# Side-chain choices in a minibinder against a bacterial O-acetyl-ADP-ribose deacetylase

The target, a bacterial O-acetyl-ADP-ribose deacetylase: MLEVRVADITTLEVDAIVNAANRSLLGGGGVDGAIHRAAGPQLLEECRRLGGCETGDAKATGGHALRADHVIHTVGPVWHGGDRDEPEALASCYRRSLEVARELGCRSIAFPAISTGVYGYPSGEAARVAVETVATHGSGIDVIFCCFSEGSAEHHRAALRELGWRERGSAFDPPG

The starting minibinder, 80 residues long: MSRAARRRARRLERRIQRVLRELQRQLREQGASQRVLREFRALVRIMNRPIRDDDDFREKINMLKEFAARNGLSFFVFYQ

In silico complex, binder last:
């Protein structure tokens, strides 16, 4: 099952939330900063032991003080026009996060928008990559696209409709 | 650094400048204190250093996000 919400990802009661992280994994602003603030300082301590994460990859930590059991840290591409494998790297963020979630036994996961905003990935294109990747690789896991704004949420909803998913409130049912 | 890499870096530098202009606009709207404005000017000096690669850009974005969070400025600059 897929759902699109406008919400604060740090408040979600799901098995895993995804953090749009830097390659160092040592925190920052935005979603990353909000997650670290809500999880408490032990998250950073665990992140230090991971030794960083490459663009397109994902690594897990515990959720610490978060309601989620796990945080899955992934590093999105910086947009340079689409000719430097940015779509492939972005898809890999979603795929690797789902793979990590399965390894942990997660039945639910929430994603923020990755690489949009000042990283420059056009929001509609990014939503299509996110939705297509999750539709392909997310079987058996409940997925929430947890968007910061209604504009970002609508890009995800439009992408789901393009793939024939049927909207039912905040949730979407697969085609057919 | 190759010419192509320098061109990409300059595009990222222009992105940084757009973010700085938006944060300045928000600071004016809020009537930000002189302490906050001094902090912002120091940040601008750091942001004006050349970008060499994506990691420099990511680090600058993190600093801008942290400044915005500390001062109650809108997160939309960083998600849209």
């Amino acid at each position: 099952m897929l759902e699109v919400r406008v919400a604060d990802i740090t408040t979600l009661e799901v098995d895993a939330i995804v953090n749009a992280a830097n390659r160092s994994l040592l925190g920052g602003g935005g979603v990353d900063g909000a997650i670290h603030r809500a999880a408490g300082p032990q998250l950073l301590e665990e992140c230090r032991r991971l030794g960083g994460c490459e663009t397109g990859d994902a690594k897990a930590t515990g959720g610490h003080a978060l309601r989620a059991d796990h945080v899955i840290h992934t590093v999105g591409p910086v947009w340079h026009g689409g000719d430097r494998d940015e779509p492939e790297a972005l898809a890999s963020c979603y795929r690797r996060s789902l793979e990590v979630a399965r390894e942990l036994g997660c039945r639910s996961i929430a994603f923020p928008a990755i690489s949009t905003g000042v990283y420059g990935y056009p929001s509609g294109e990014a939503a299509r990559v996110a939705v297509e990747t999750v539709a392909t690789h997310g079987s058996g896991i409940d997925v929430i696209f947890c968007c910061f704004s209604e504009g970002s949420a609508e890009h995800h909803r439009a992408a789901l409709r393009e793939l024939g998913w049927r909207e039912r409130g905040s949730a979407f049912d697969p085609p057919g | 650094m190759s010419r192509a890499a320098r061109r990409r870096a300059r595009r990222l530098e222009r992105r940084i400048q757009r973010v700085l202009r938006e944060l300045q606009r928000q600071l004016r709207e809020q009537g930000a204190s002189q302490r906050v404005l001094r902090e912002f000017r120091a940040l601008v000096r750091i942001m004006n250093r050349p970008i060499r690669d994506d990691d420099d850009f990511r680090e600058k974005i993190n600093m801008l996000k942290e400044f915005a969070a500390r001062n109650g400025l809108s997160f939309f600059v960083f998600y849209q």

The site consists mostly of loops. The target offers exposed backbone from Gly27 to Gly30, a hydrophobic patch formed by Val78, Val118 and Tyr119, and polar side chains including Asn22, Arg23, His80 and Arg84. The binder meets it with its first and third helices and a terminal loop that reaches target Phe148.

All structures and binding effects described here come from computation, not experiment. Each round makes one or more substitutions in the template, the best design so far.

## Lys65Gln

What happens when Lys65, in the binder's third helix, becomes glutamine? The modelled interaction gets stronger, and the variant becomes the template. Lysine rests against target Gly29 and Gly30. Glutamine stays against Gly29 and forms a hydrogen bond to the Gly30 backbone. Glycines leave the main chain accessible, so a neutral amide plausibly suits this spot. Elsewhere, binder Phe75 gains contact with target Val118 as binder Val19 loses it.

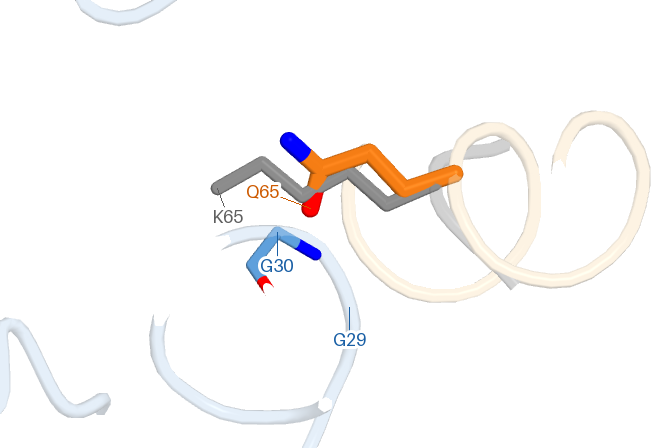
Lys65Gln beside target Gly29 and Gly30, with the old side chain gray, the new one orange and target residues blue. These views use one predicted model apiece and draw its polar contacts as dashes; the text follows the consensus of the predictions, so the two can differ.

## Asn62Asp + Phe76Asp

How does the binder fare with aspartate at both helix position 62 and loop position 76? The pair is computed to be favorable, and both substitutions enter the template. Asn62 only lies against target Gly28, whereas Asp62 also hydrogen-bonds to target Asn22 and the Gly29 backbone. Asp76 gives up most of the contact that Phe76 makes with target Phe148. The new hydrogen bonds may explain the gain, but this round cannot apportion the credit.

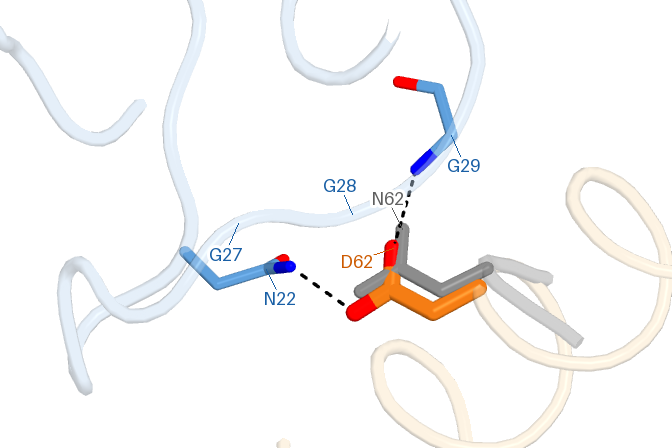
Asn62Asp with target Asn22 and Gly27 to Gly29.

## Asp62Asn + Glu66Gln

What if the binder's Asp62 and Glu66 become their neutral amides? The variant scores below the template and is dropped. Asn62 keeps its contact with target Gly28 but loses the hydrogen bonds to Asn22 and Gly29. Binder position 66 only grazes the glycine loop either way. That points toward position 62, although neither substitution is tested alone.

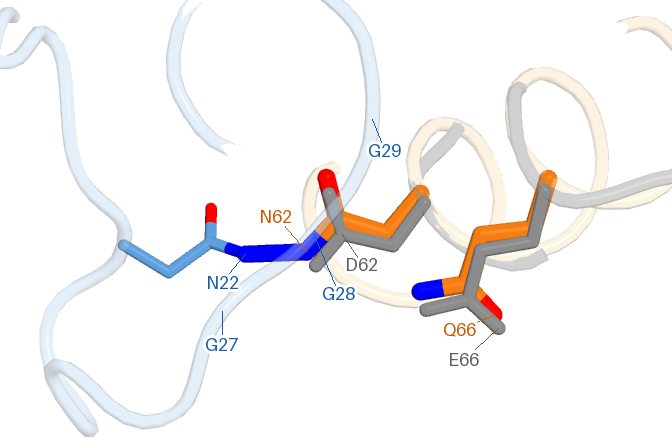
Asp62Asn + Glu66Gln near target Asn22 and Gly27 to Gly29.

## Phe57Met + Asp76Asn

What follows from methionine at binder position 57 and asparagine at 76? The combination is predicted to be severely damaging. In the template, Phe57 sits against target Val78, Val118 and Tyr119, while binder Asp76 hardly reaches target Phe148. The variant cannot be placed reliably on the target. Loss of the aromatic ring is the likelier cause, judging only from the old contacts.

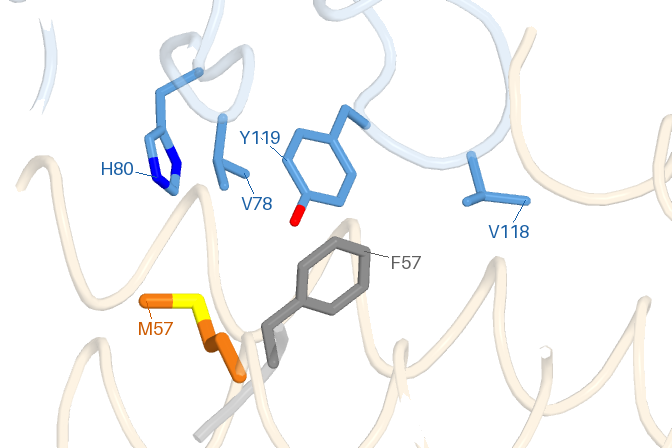
Phe57Met laid onto the template's pose, with target Val78, His80, Val118 and Tyr119.

## Phe57Trp

How does tryptophan compare with the binder's Phe57? It is far inferior by the score, and no dependable binding arrangement emerges. Aromatic character alone is evidently not enough for the target's hydrophobic patch. The larger indole may not fit where the phenyl ring does.

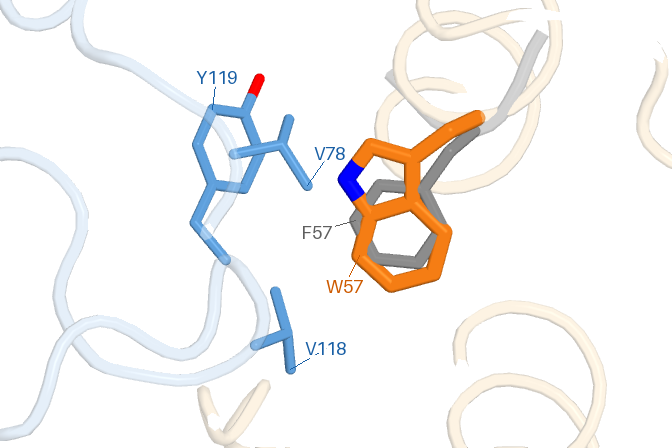
Phe57Trp with target Val78, Val118 and Tyr119.

## Asp62Ser

What does serine do in place of the binder's Asp62? It is predicted to be tolerated, scoring about level with the template, which keeps aspartate. Serine loses the hydrogen bond to target Asn22 but retains the Gly28 contact and the bond to the Gly29 backbone. Neither the negative charge nor the Asn22 bond therefore appears essential.

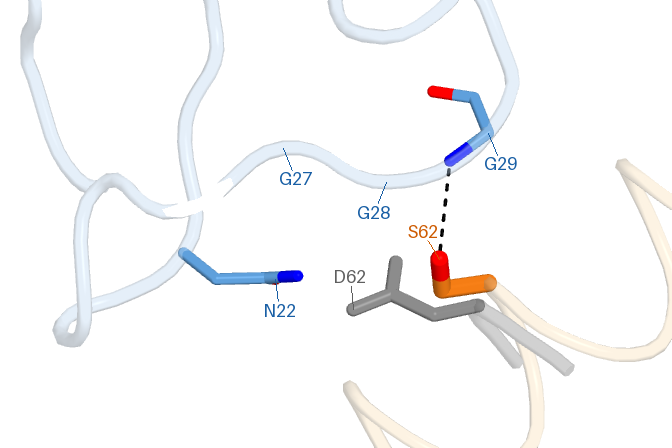
Asp62Ser beside target Asn22 and Gly27 to Gly29.

## Arg8Tyr

What if Arg8, in the binder's first helix, becomes tyrosine? The modelled interaction gets weaker, so arginine stays. Both side chains lie against target His80 and Arg84, and tyrosine removes a close approach between positive charges. That might be expected to help, so the contacts do not explain the result.

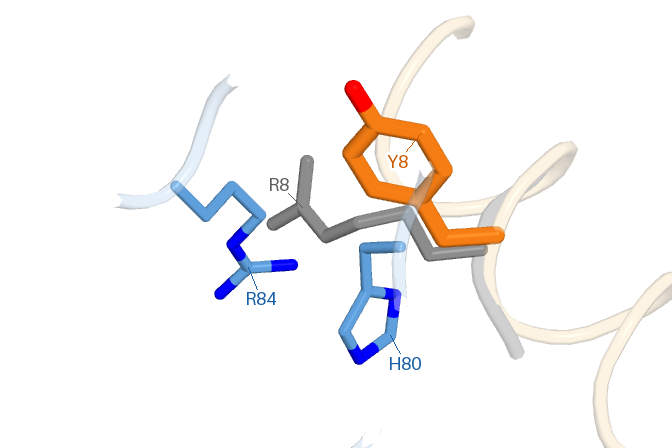
Arg8Tyr with target His80 and Arg84.

## Asp62His

How does histidine fare at binder position 62? It scores far below the template. Like serine, it keeps the contact with target Gly28 and the Gly29 backbone bond while losing the bond to Asn22. Since serine is tolerated, that loss cannot account for the drop. The bulkier ring may be hard to accommodate so near the target's main chain.

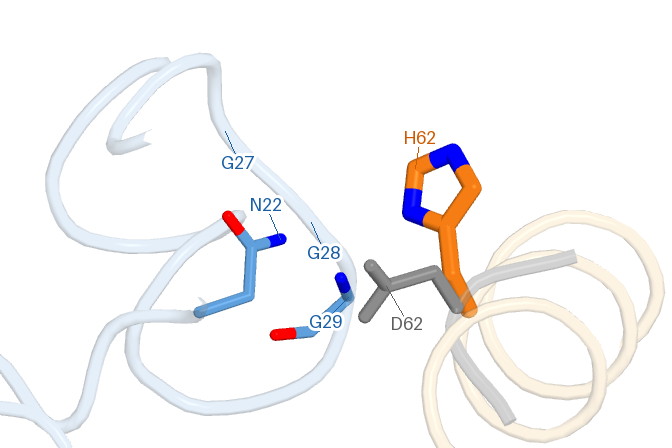
Asp62His near target Asn22 and Gly27 to Gly29.

## Phe57Leu

What is the effect of exchanging the binder's Phe57 for leucine? The substitution is computed to be highly unfavorable, leaving the binder's placement uncertain. Leucine is hydrophobic, but shorter and branched. Taken with the tryptophan result, this suggests that target Val78, Val118 and Tyr119 select for the size and flat shape of a phenyl ring.

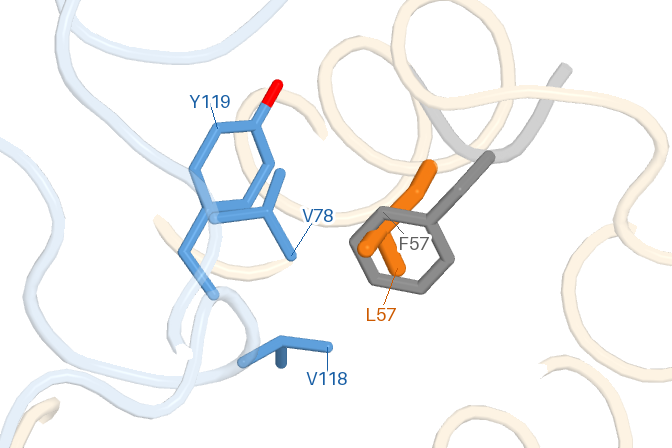
Phe57Leu with target Val78, Val118 and Tyr119.

## Phe57Val + Arg58Gln

What happens when the binder's neighboring Phe57 and Arg58 become valine and glutamine? The modelled interaction gets much weaker, with no trustworthy pose to inspect. In the template, Arg58 lies along target Val78 and Tyr119 and hydrogen-bonds to Thr55 and the Gly76 backbone. Both replacements are shorter and may fall short of their partners. Given the sensitivity of position 57, the glutamine's share of the loss is unknown.

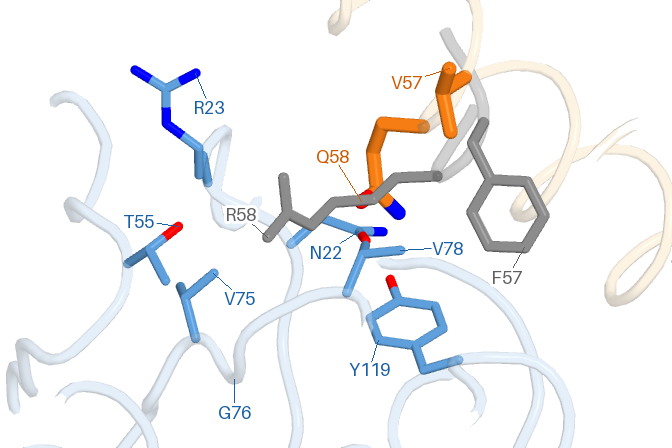
Phe57Val + Arg58Gln laid onto the template's pose, with target residues including Thr55, Gly76, Val78 and Tyr119.

## Phe75Ser

What comes of replacing Phe75, in the binder's terminal loop, with serine? The variant is superior by the score and becomes the template. Phenylalanine leans on target Val118, while serine merely brushes target Phe148. Nearby, binder Phe78 trades its packing against target Val118 for a hydrogen bond between their backbones, and binder Tyr79 loses packing against target Thr116 and Gly117. The smaller residue may let the loop settle into that backbone pairing.

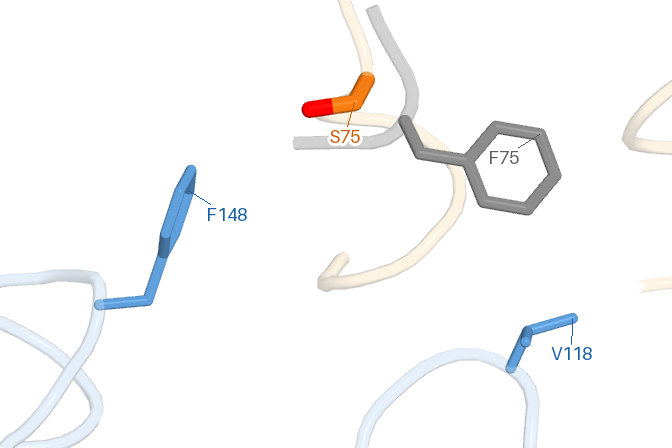
Phe75Ser with target Val118 and Phe148.

## Glu66Arg

Does reversing the charge at binder position 66 matter? The change is computed to be about neutral, and the template keeps glutamate. Either side chain only skims target Gly28 and Gly29, which offer no charged partner to favor one over the other.

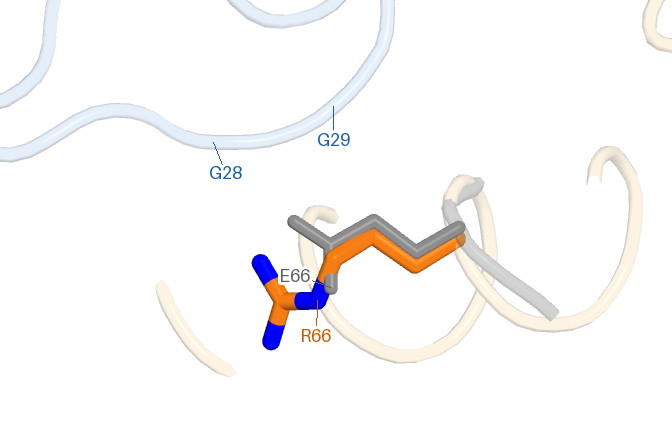
Glu66Arg near target Gly28 and Gly29.

## Lys60Arg

How does arginine compare with Lys60 in the binder's third helix? It scores about the same and is not carried forward. Neither residue makes lasting contact with the target, and the positive charge is preserved, so the interface probably senses little difference.

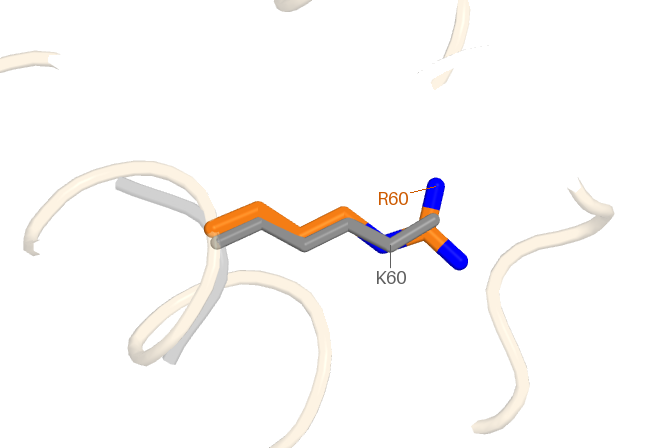
Lys60Arg, with no target residue close enough to be drawn.

## Asp54Trp

What if the binder's Asp54 becomes tryptophan? The substitution is predicted to be very damaging. Aspartate fits against target Val78 and His80 and hydrogen-bonds to the histidine, whereas the variant finds no convincing position on the target. Added bulk, the loss of that polar interaction, or both could be responsible.

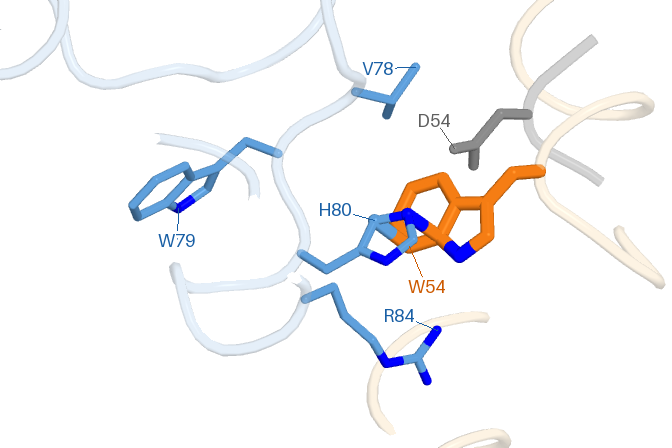
Asp54Trp with target Val78, Trp79, His80 and Arg84.

## Arg8Lys + Asp55Leu

How does the binder respond to lysine at position 8 together with leucine at 55? It scores far below the template, and its bound geometry is unresolved. Lysine preserves the charge beside target His80 and Arg84, but leucine cannot form the salt bridge that binder Asp55 makes with target Arg23. Losing that bridge is a plausible cause, though position 8 is also sensitive and may contribute.

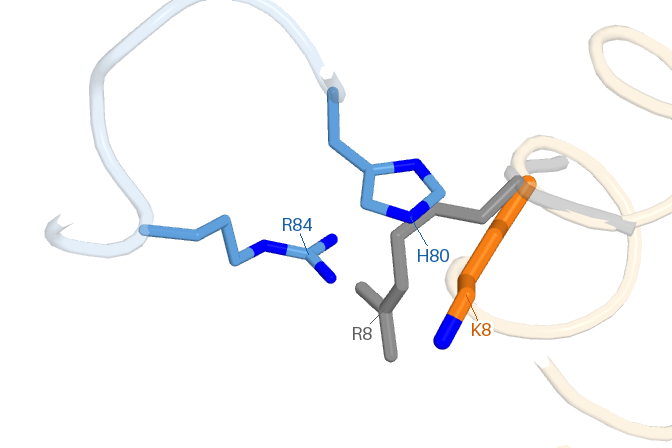
Arg8Lys beside target His80 and Arg84.

## Arg58Glu + Asp62Glu

What does glutamate at both binder positions 58 and 62 do? The pair is computed to be strongly unfavorable. Glu58 gains a salt bridge to target Arg23 and still touches Tyr119, but loses arginine's hydrogen bonds to Thr55 and Gly76 and its packing against Asn22 and Val78. Binder Glu62 loses aspartate's hydrogen bonds and makes only glancing contact with target Asn22 and Ser24. The new salt bridge apparently cannot offset these combined losses.

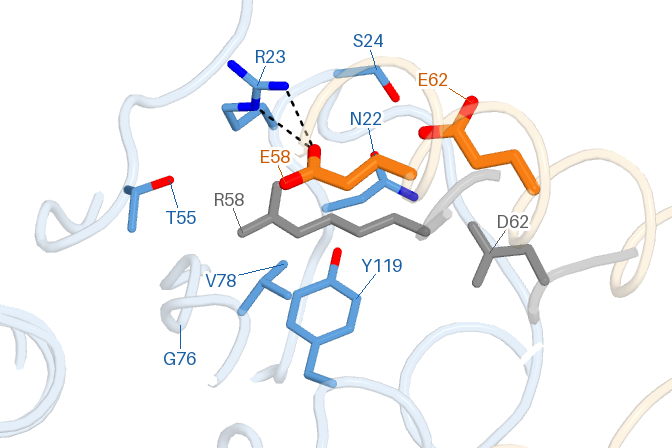
Arg58Glu + Asp62Glu with target residues including Asn22, Arg23, Thr55 and Tyr119.

## The resulting design and what the target favors

The best design overall carries Asn62Asp + Lys65Gln + Phe75Ser + Phe76Asp. It scores far above the starting binder, and its interface is predicted with confidence.

Its sequence: MSRAARRRARRLERRIQRVLRELQRQLREQGASQRVLREFRALVRIMNRPIRDDDDFREKIDMLQEFAARNGLSSDVFYQ

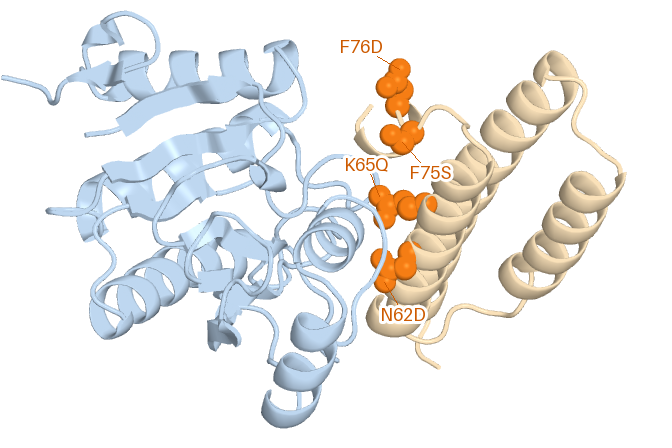
The final complex, with the target pale blue, the binder pale orange and side chains that differ from the start as orange spheres.

The predictions favor an interface carried by the binder's third helix. Phenylalanine at 57 covers target Val78, Val118 and Tyr119, and every variant lacking it scores far lower. Around it, the favored design pairs binder Asp54 with target His80, binder Asp55 with target Arg23, and binder Arg58 with target Thr55 and Gly76, although positions 55 and 58 are changed only in combinations. In the first helix, arginine is preferred to tyrosine at 8 despite the nearby like charge.

Along the target's glycine loop, the predictions favor side chains that hydrogen-bond to backbone: a small aspartate or serine at binder position 62, and glutamine at 65. In the binder's terminal loop, serine is preferred to phenylalanine at 75, while the peripheral helix positions 60 and 66 accept arginine without benefit. The changes to avoid, by these predictions, are replacing the phenyl ring at 57, putting bulky rings at 54 or 62, and trading the hydrogen bonds and packing of 58 and 62 for a salt bridge.